A histidine, paired with another two places along the same strand, marks the site considered here on a HIT family protein from Streptococcus pneumoniae. Aromatic and aliphatic side chains surround the pair, and the binder facing them is a nanobody. All structures are computed, and every effect on binding comes from calculation rather than experiment.

The target sequence is: MNDTNKNQYFVYEFDTSFVEMSYSQFFEGYCILFSKEPYPSLSDMPMEFRKEFLMEMSILGDAMLEVLNAYRINYDILGNSTPVLHAHLFPRYMWKRKREEKL

The starting nanobody is: DVQLVESGGGLVQPGGSLRLSCAASGDILRPLIVGWYRQAPGKQRELVATIVGDRRKIYADSVKGRFTISRDNAKNTVYLQMNSLRPEDTAVYYCNALFLGDDPEEVDYWGQGTLVTVSS

Numbering runs sequentially along each chain, not by an antibody scheme. At the start, the binder's CDR1 and CDR2 cover the target's Phe34, while CDR3 reaches its His86, His88 and Phe90. Each trial mutates the running best, initially this starting design.

The first trial is I28Y+G101F+E106Q. The binder's Ile28 has no stable contact and Gly101 grazes the target's Phe26, whereas Glu106 hydrogen-bonds to the target's His86, His88 and Gly79 backbone. This variant is predicted to underperform the running best. No reliable pose emerges; losing the carboxylate beside the histidines is a plausible cause, though either added ring could contribute.

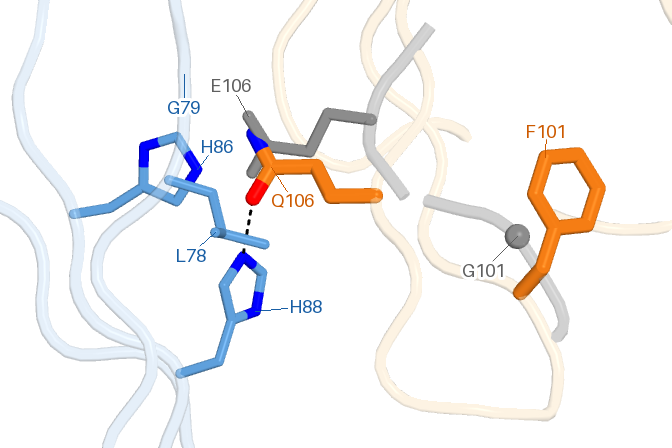
E106Q and G101F near the target's Leu78, Gly79, His86 and His88, with old side chains gray, new ones orange and target residues blue. Dashes in these pictures mark polar contacts in a single prediction; the discussion ignores those that don't recur across predictions.

G53L+G101R replaces two glycines, the first lying lightly against the target's Glu20 and Phe34, the second against its Phe26. The expected effect is to weaken binding. Again the model cannot place the binder with confidence, perhaps because one of these positions lacks room for a large side chain.

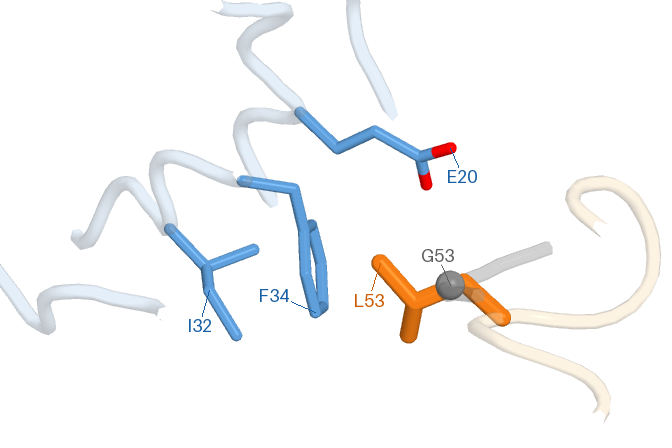
G53L beside the target's Glu20, Ile32 and Phe34.

R30N shortens a CDR1 arginine that only brushes the target's Asn5 and Asn7. It should make binding about the same. Asn30 finds no lasting partner, which suggests a peripheral position, and the mutation is not kept.

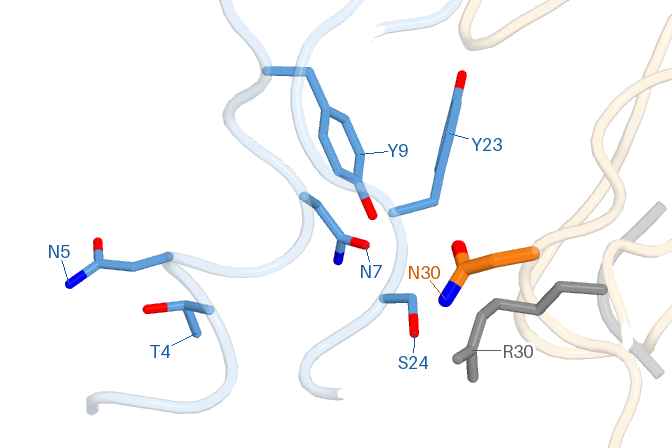
R30N near the target's Asn5, Asn7 and Tyr9.

In G101S+D102Y, the outgoing Gly101 skims the target's Phe26 and Asp102 rests against it. The variant is modelled as roughly equivalent to the running best. Ser101 makes no consistent contact and Tyr102 meets the same ring as the aspartate did, so little seems to be gained.

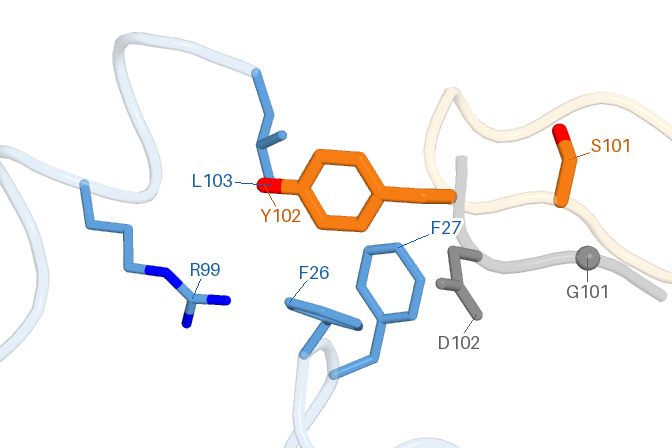
D102Y and G101S near the target's Phe26 and Phe27.

L32I alters a CDR1 leucine in only glancing contact with the target's Tyr30, Ile32, Phe34 and His88. This binder is predicted to outperform the running best and takes its place. The new isoleucine packs against the target's Ile32 and Phe34, although the binder's Arg56 trades its salt bridge to the target's Glu13 for a backbone hydrogen bond. Since the two side chains are isomers, shape is the likely explanation: branching nearer the backbone appears to suit this hydrophobic patch.

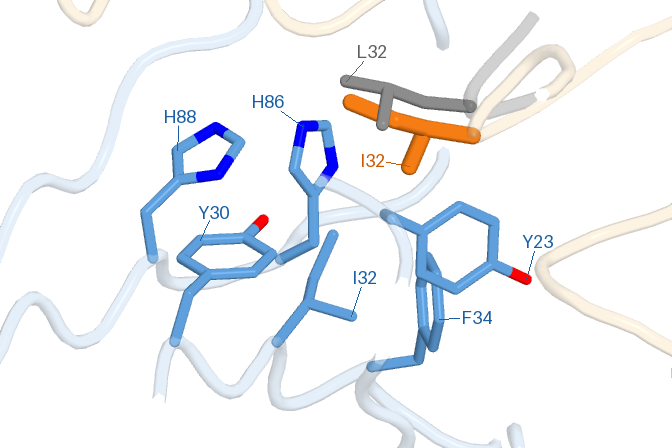
L32I among the target's Tyr30, Ile32, Phe34 and His88.

I32D+L100M changes that isoleucine along with Leu100, which lies on the target's Tyr30. The computed effect is to weaken binding greatly. No dependable pose is found. Burying a carboxylate against hydrophobic side chains would be costly and is the likelier culprit, but the methionine is not tested separately.

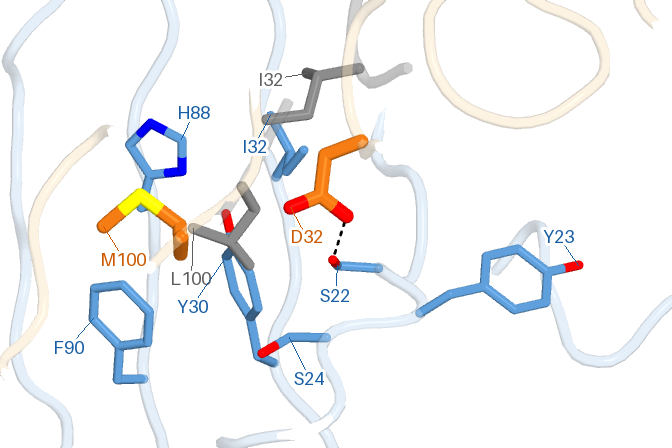
L100M and I32D near the target's Tyr30, Ile32, His88 and Phe90.

Next comes D54I+D102R+P104G. The binder's Asp54 touches the target's Tyr9 and makes backbone hydrogen bonds with its Glu20 and Tyr23; Asp102 grazes the target's Phe26 and Phe27, and Pro104 sits on its Phe27 and Phe90. These mutations should make binding tighter, and all are carried forward. Ile54 packs against Tyr9 and Glu20, keeping the backbone bond to the latter, while Arg102 lies on Phe26. Gly104 loosens its hold, but the binder's Leu100 now reaches Phe27. Removing a negative charge beside Glu20 may help, though credit belongs to the set.

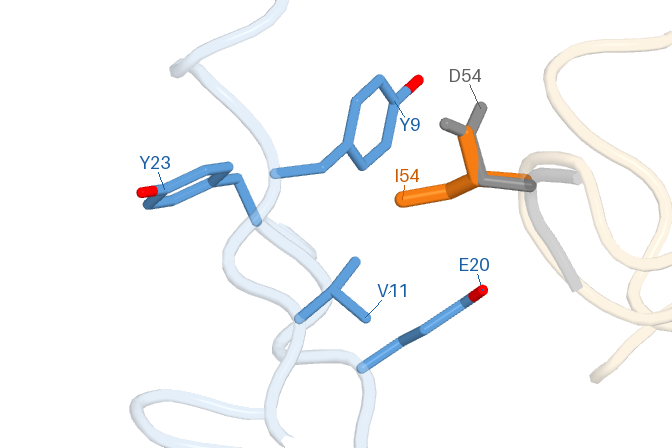
D54I beside the target's Tyr9, Val11, Glu20 and Tyr23.

G53Y+I54R replaces the glycine near the target's Glu20 and Phe34 and the isoleucine on its Tyr9 and Glu20. The variant is predicted to be a much weaker binder than the running best. Tyr53 contacts the target's Glu20, Ser22, Ile32 and Phe34, hydrogen-bonding to Ser22, yet Arg54 retains only Tyr9 and loses the backbone bond. The bulky ring may displace CDR2, so that new contacts come at the expense of better ones.

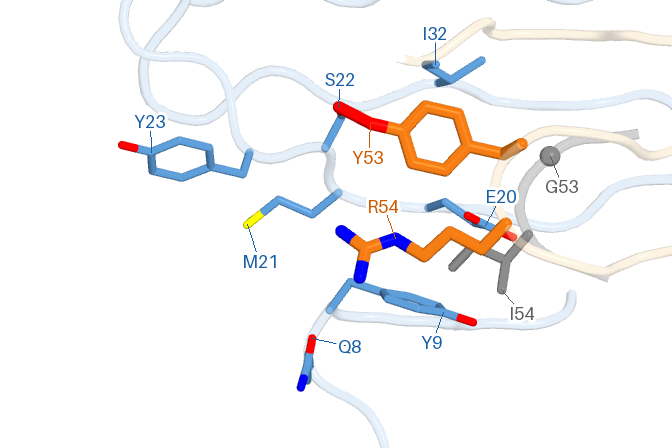
I54R and G53Y near the target's Tyr9, Glu20, Ser22 and Ile32.

R56M+L98Y changes an arginine resting on the target's Phe18 and a leucine just reaching its His86. In the model, this binder about matches the running best. Met56 extends to the target's Lys36 and Val84, and Tyr98 packs on its Ser81 and Thr82, hydrogen-bonding to the serine. The contacts do not explain why no benefit follows.

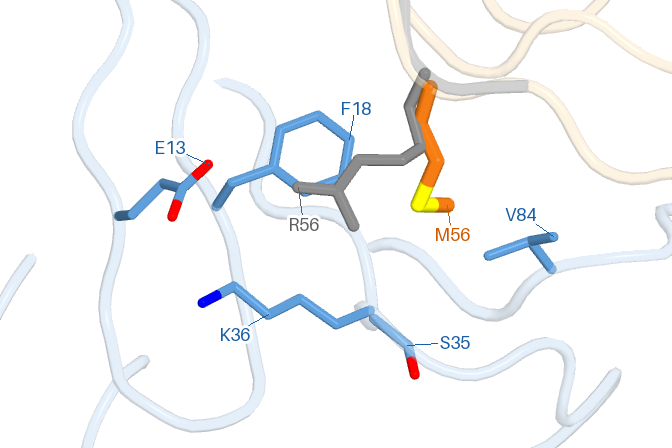
R56M among the target's Glu13, Phe18, Lys36 and Val84.

G53T+I58M revisits Gly53 and also replaces Ile58, which touches the target's Pro38. The predicted effect is to weaken binding. Thr53 hydrogen-bonds to the target's Glu20 and Met58 reaches its Val84, but the binder's Ile54 loses its backbone bond to Glu20. As with tyrosine, a side chain at position 53 may disturb its neighbor.

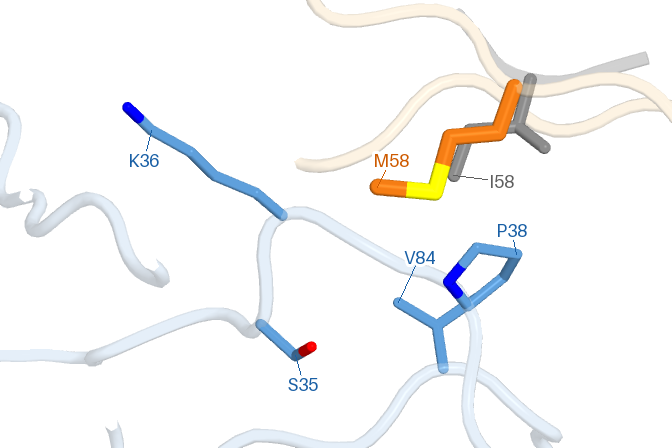
I58M near the target's Lys36, Pro38 and Val84.

I32L+R55G+L100Y alters the isoleucine on the target's Ile32 and Phe34, an arginine grazing its Glu20, and the leucine among its Phe27, Tyr30, His88 and Phe90. Together they should make binding weaker. Leu32 gives up Phe34, Tyr100 gives up Tyr30, and Gly55 has no regular partner. Poorer hydrophobic packing is a reasonable inference, consistent with the earlier gain from L32I.

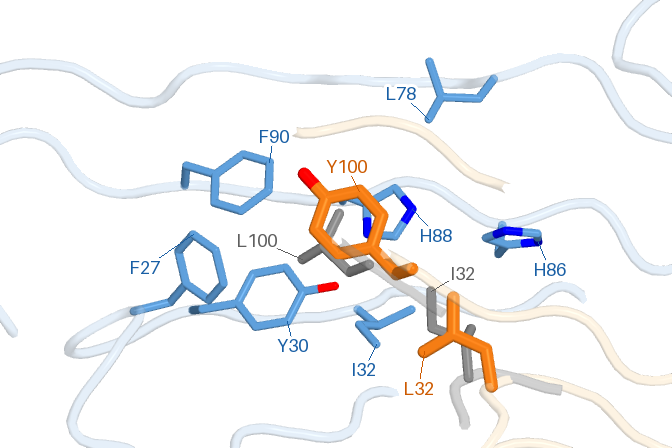
L100Y and I32L near the target's Phe27, Tyr30, Ile32, His88 and Phe90.

In I33L+I54V, the binder's Ile33 starts against the target's Phe34 and Pro83, and Ile54 against its Tyr9 and Glu20. The variant is computed to bind about as well as the running best. Leu33 exchanges Phe34 for the target's Val84, and Val54 preserves the isoleucine's contacts, so these conservative changes seem tolerated.

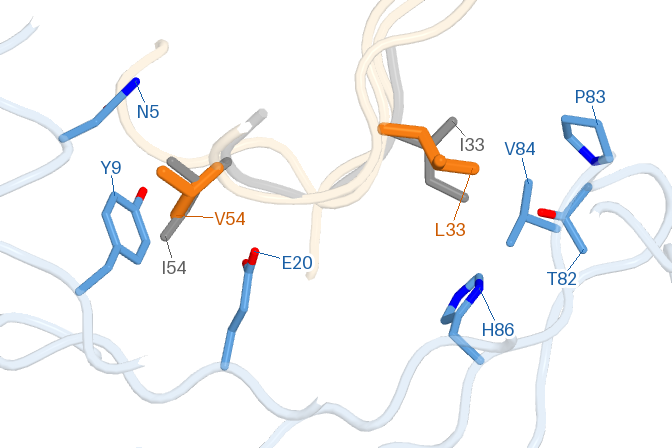
I33L and I54V near the target's Tyr9, Glu20, Pro83 and Val84.

I54V+G101T pairs the same shortening at Tyr9 and Glu20 of the target with replacement of Gly101, now skimming its Phe27. This binder is also predicted to match the running best. Val54 again holds the backbone bond and Thr101 remains marginal, suggesting that valine is large enough at position 54.

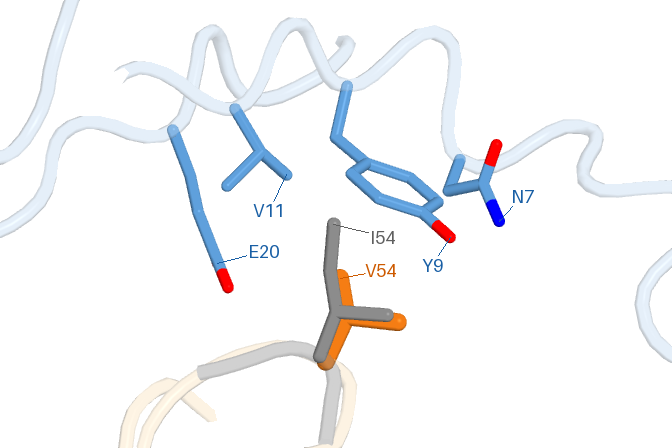
I54V beside the target's Tyr9, Val11 and Glu20.

I32L+I33V changes adjacent isoleucines that both touch the target's Phe34, the first also meeting its Ile32 and the second its Pro83. The modelled effect is to weaken binding. Leu32 keeps only the target's Ile32, and Val33 scarcely reaches its Phe34 and Thr82. With neither residue seated on Phe34, CDR1 probably loses grip.

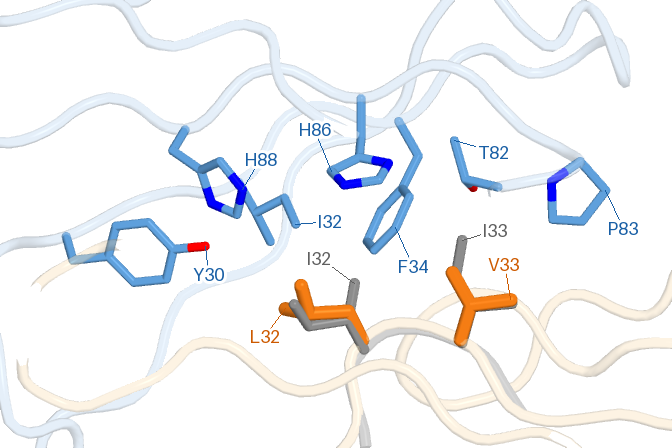
I32L and I33V near the target's Ile32, Phe34, Thr82 and Pro83.

R30N+I58F replaces Arg30, by now hydrogen-bonded to the target's Tyr9, and Ile58, on its Pro38. The pair should make binding tighter, and the variant becomes the running best. Asn30 touches the target's Asn7, while Phe58 spreads across its Lys36, Glu37, Pro38 and Val84. The broad ring is the likelier contributor, since R30N alone was neutral, although in an earlier background.

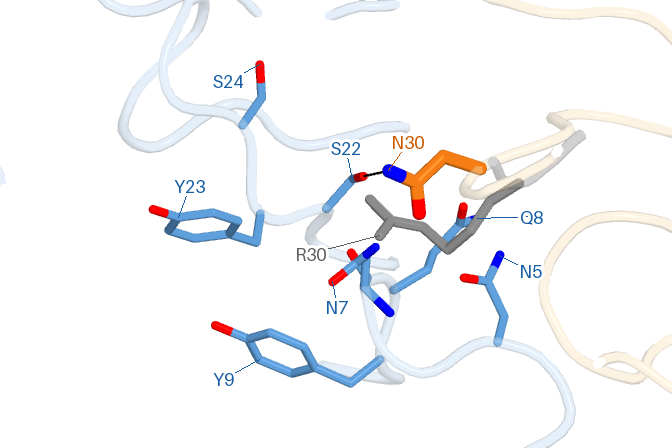
R30N near the target's Asn5, Asn7 and Tyr9.

In L29S+I33S+R55D, the outgoing Leu29 and Arg55 have no persistent contacts, and Ile33 touches the target's Pro83. The variant is predicted to be a stronger binder than the running best and replaces it. Ser33 hydrogen-bonds to the target's Thr82, and the binder's framework Tyr37 gains a bond to the target's Ser81 backbone. A small hydroxyl may suit this partly polar loop, though Ser29 and Asp55, which lack stable contacts, could act indirectly.

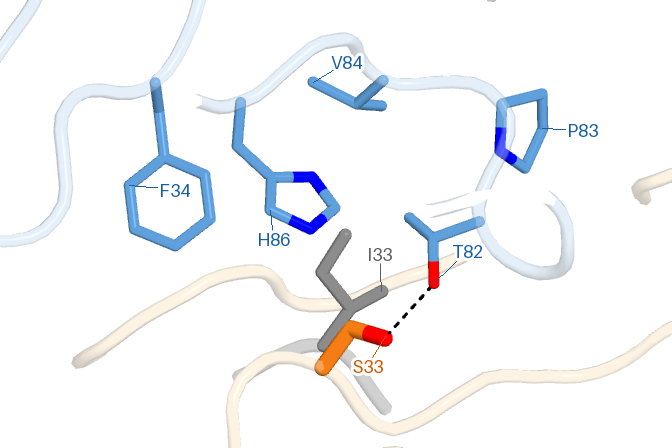
I33S near the target's Phe34, Thr82, Pro83 and Val84.

The best design overall carries L29S+R30N+L32I+I33S+D54I+R55D+I58F+D102R+P104G. It has a confidently modelled interface and is predicted to bind far better than the start.

Its sequence is: DVQLVESGGGLVQPGGSLRLSCAASGDISNPISVGWYRQAPGKQRELVATIVGIDRKFYADSVKGRFTISRDNAKNTVYLQMNSLRPEDTAVYYCNALFLGRDGEEVDYWGQGTLVTVSS

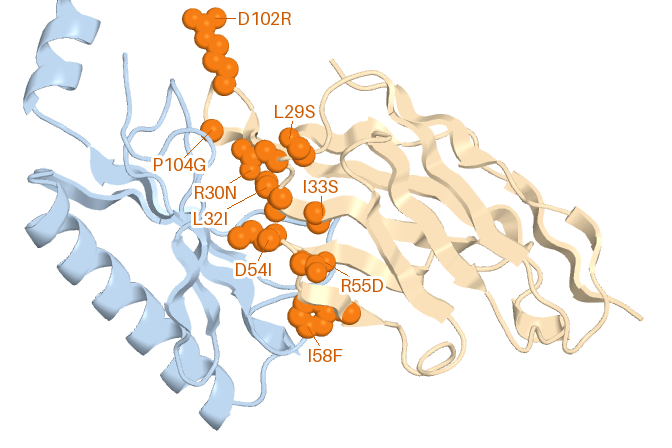
The final complex, with the target pale blue, the binder pale orange and side chains that differ from the start as orange spheres.

Against this target, the predictions favor well-fitted hydrophobic side chains supported by specific hydrogen bonds. The clearest preference is isoleucine at binder position 32, on the target's Ile32 and Phe34. Those drawn from combined mutations are less certain: isoleucine or valine at 54 beside the target's Tyr9 and Glu20, phenylalanine at 58 over its Pro38, and serine at 33 facing its Thr82. They also favor retaining Leu100 among the target's aromatic rings and Glu106 at its histidine pair.

The changes to avoid, each seen with other mutations, are aspartate or a return to leucine at 32, bulk at 101, and replacement of Gly53, especially where the backbone bond between binder position 54 and the target's Glu20 is lost. Extra contacts alone do not ensure better predicted binding.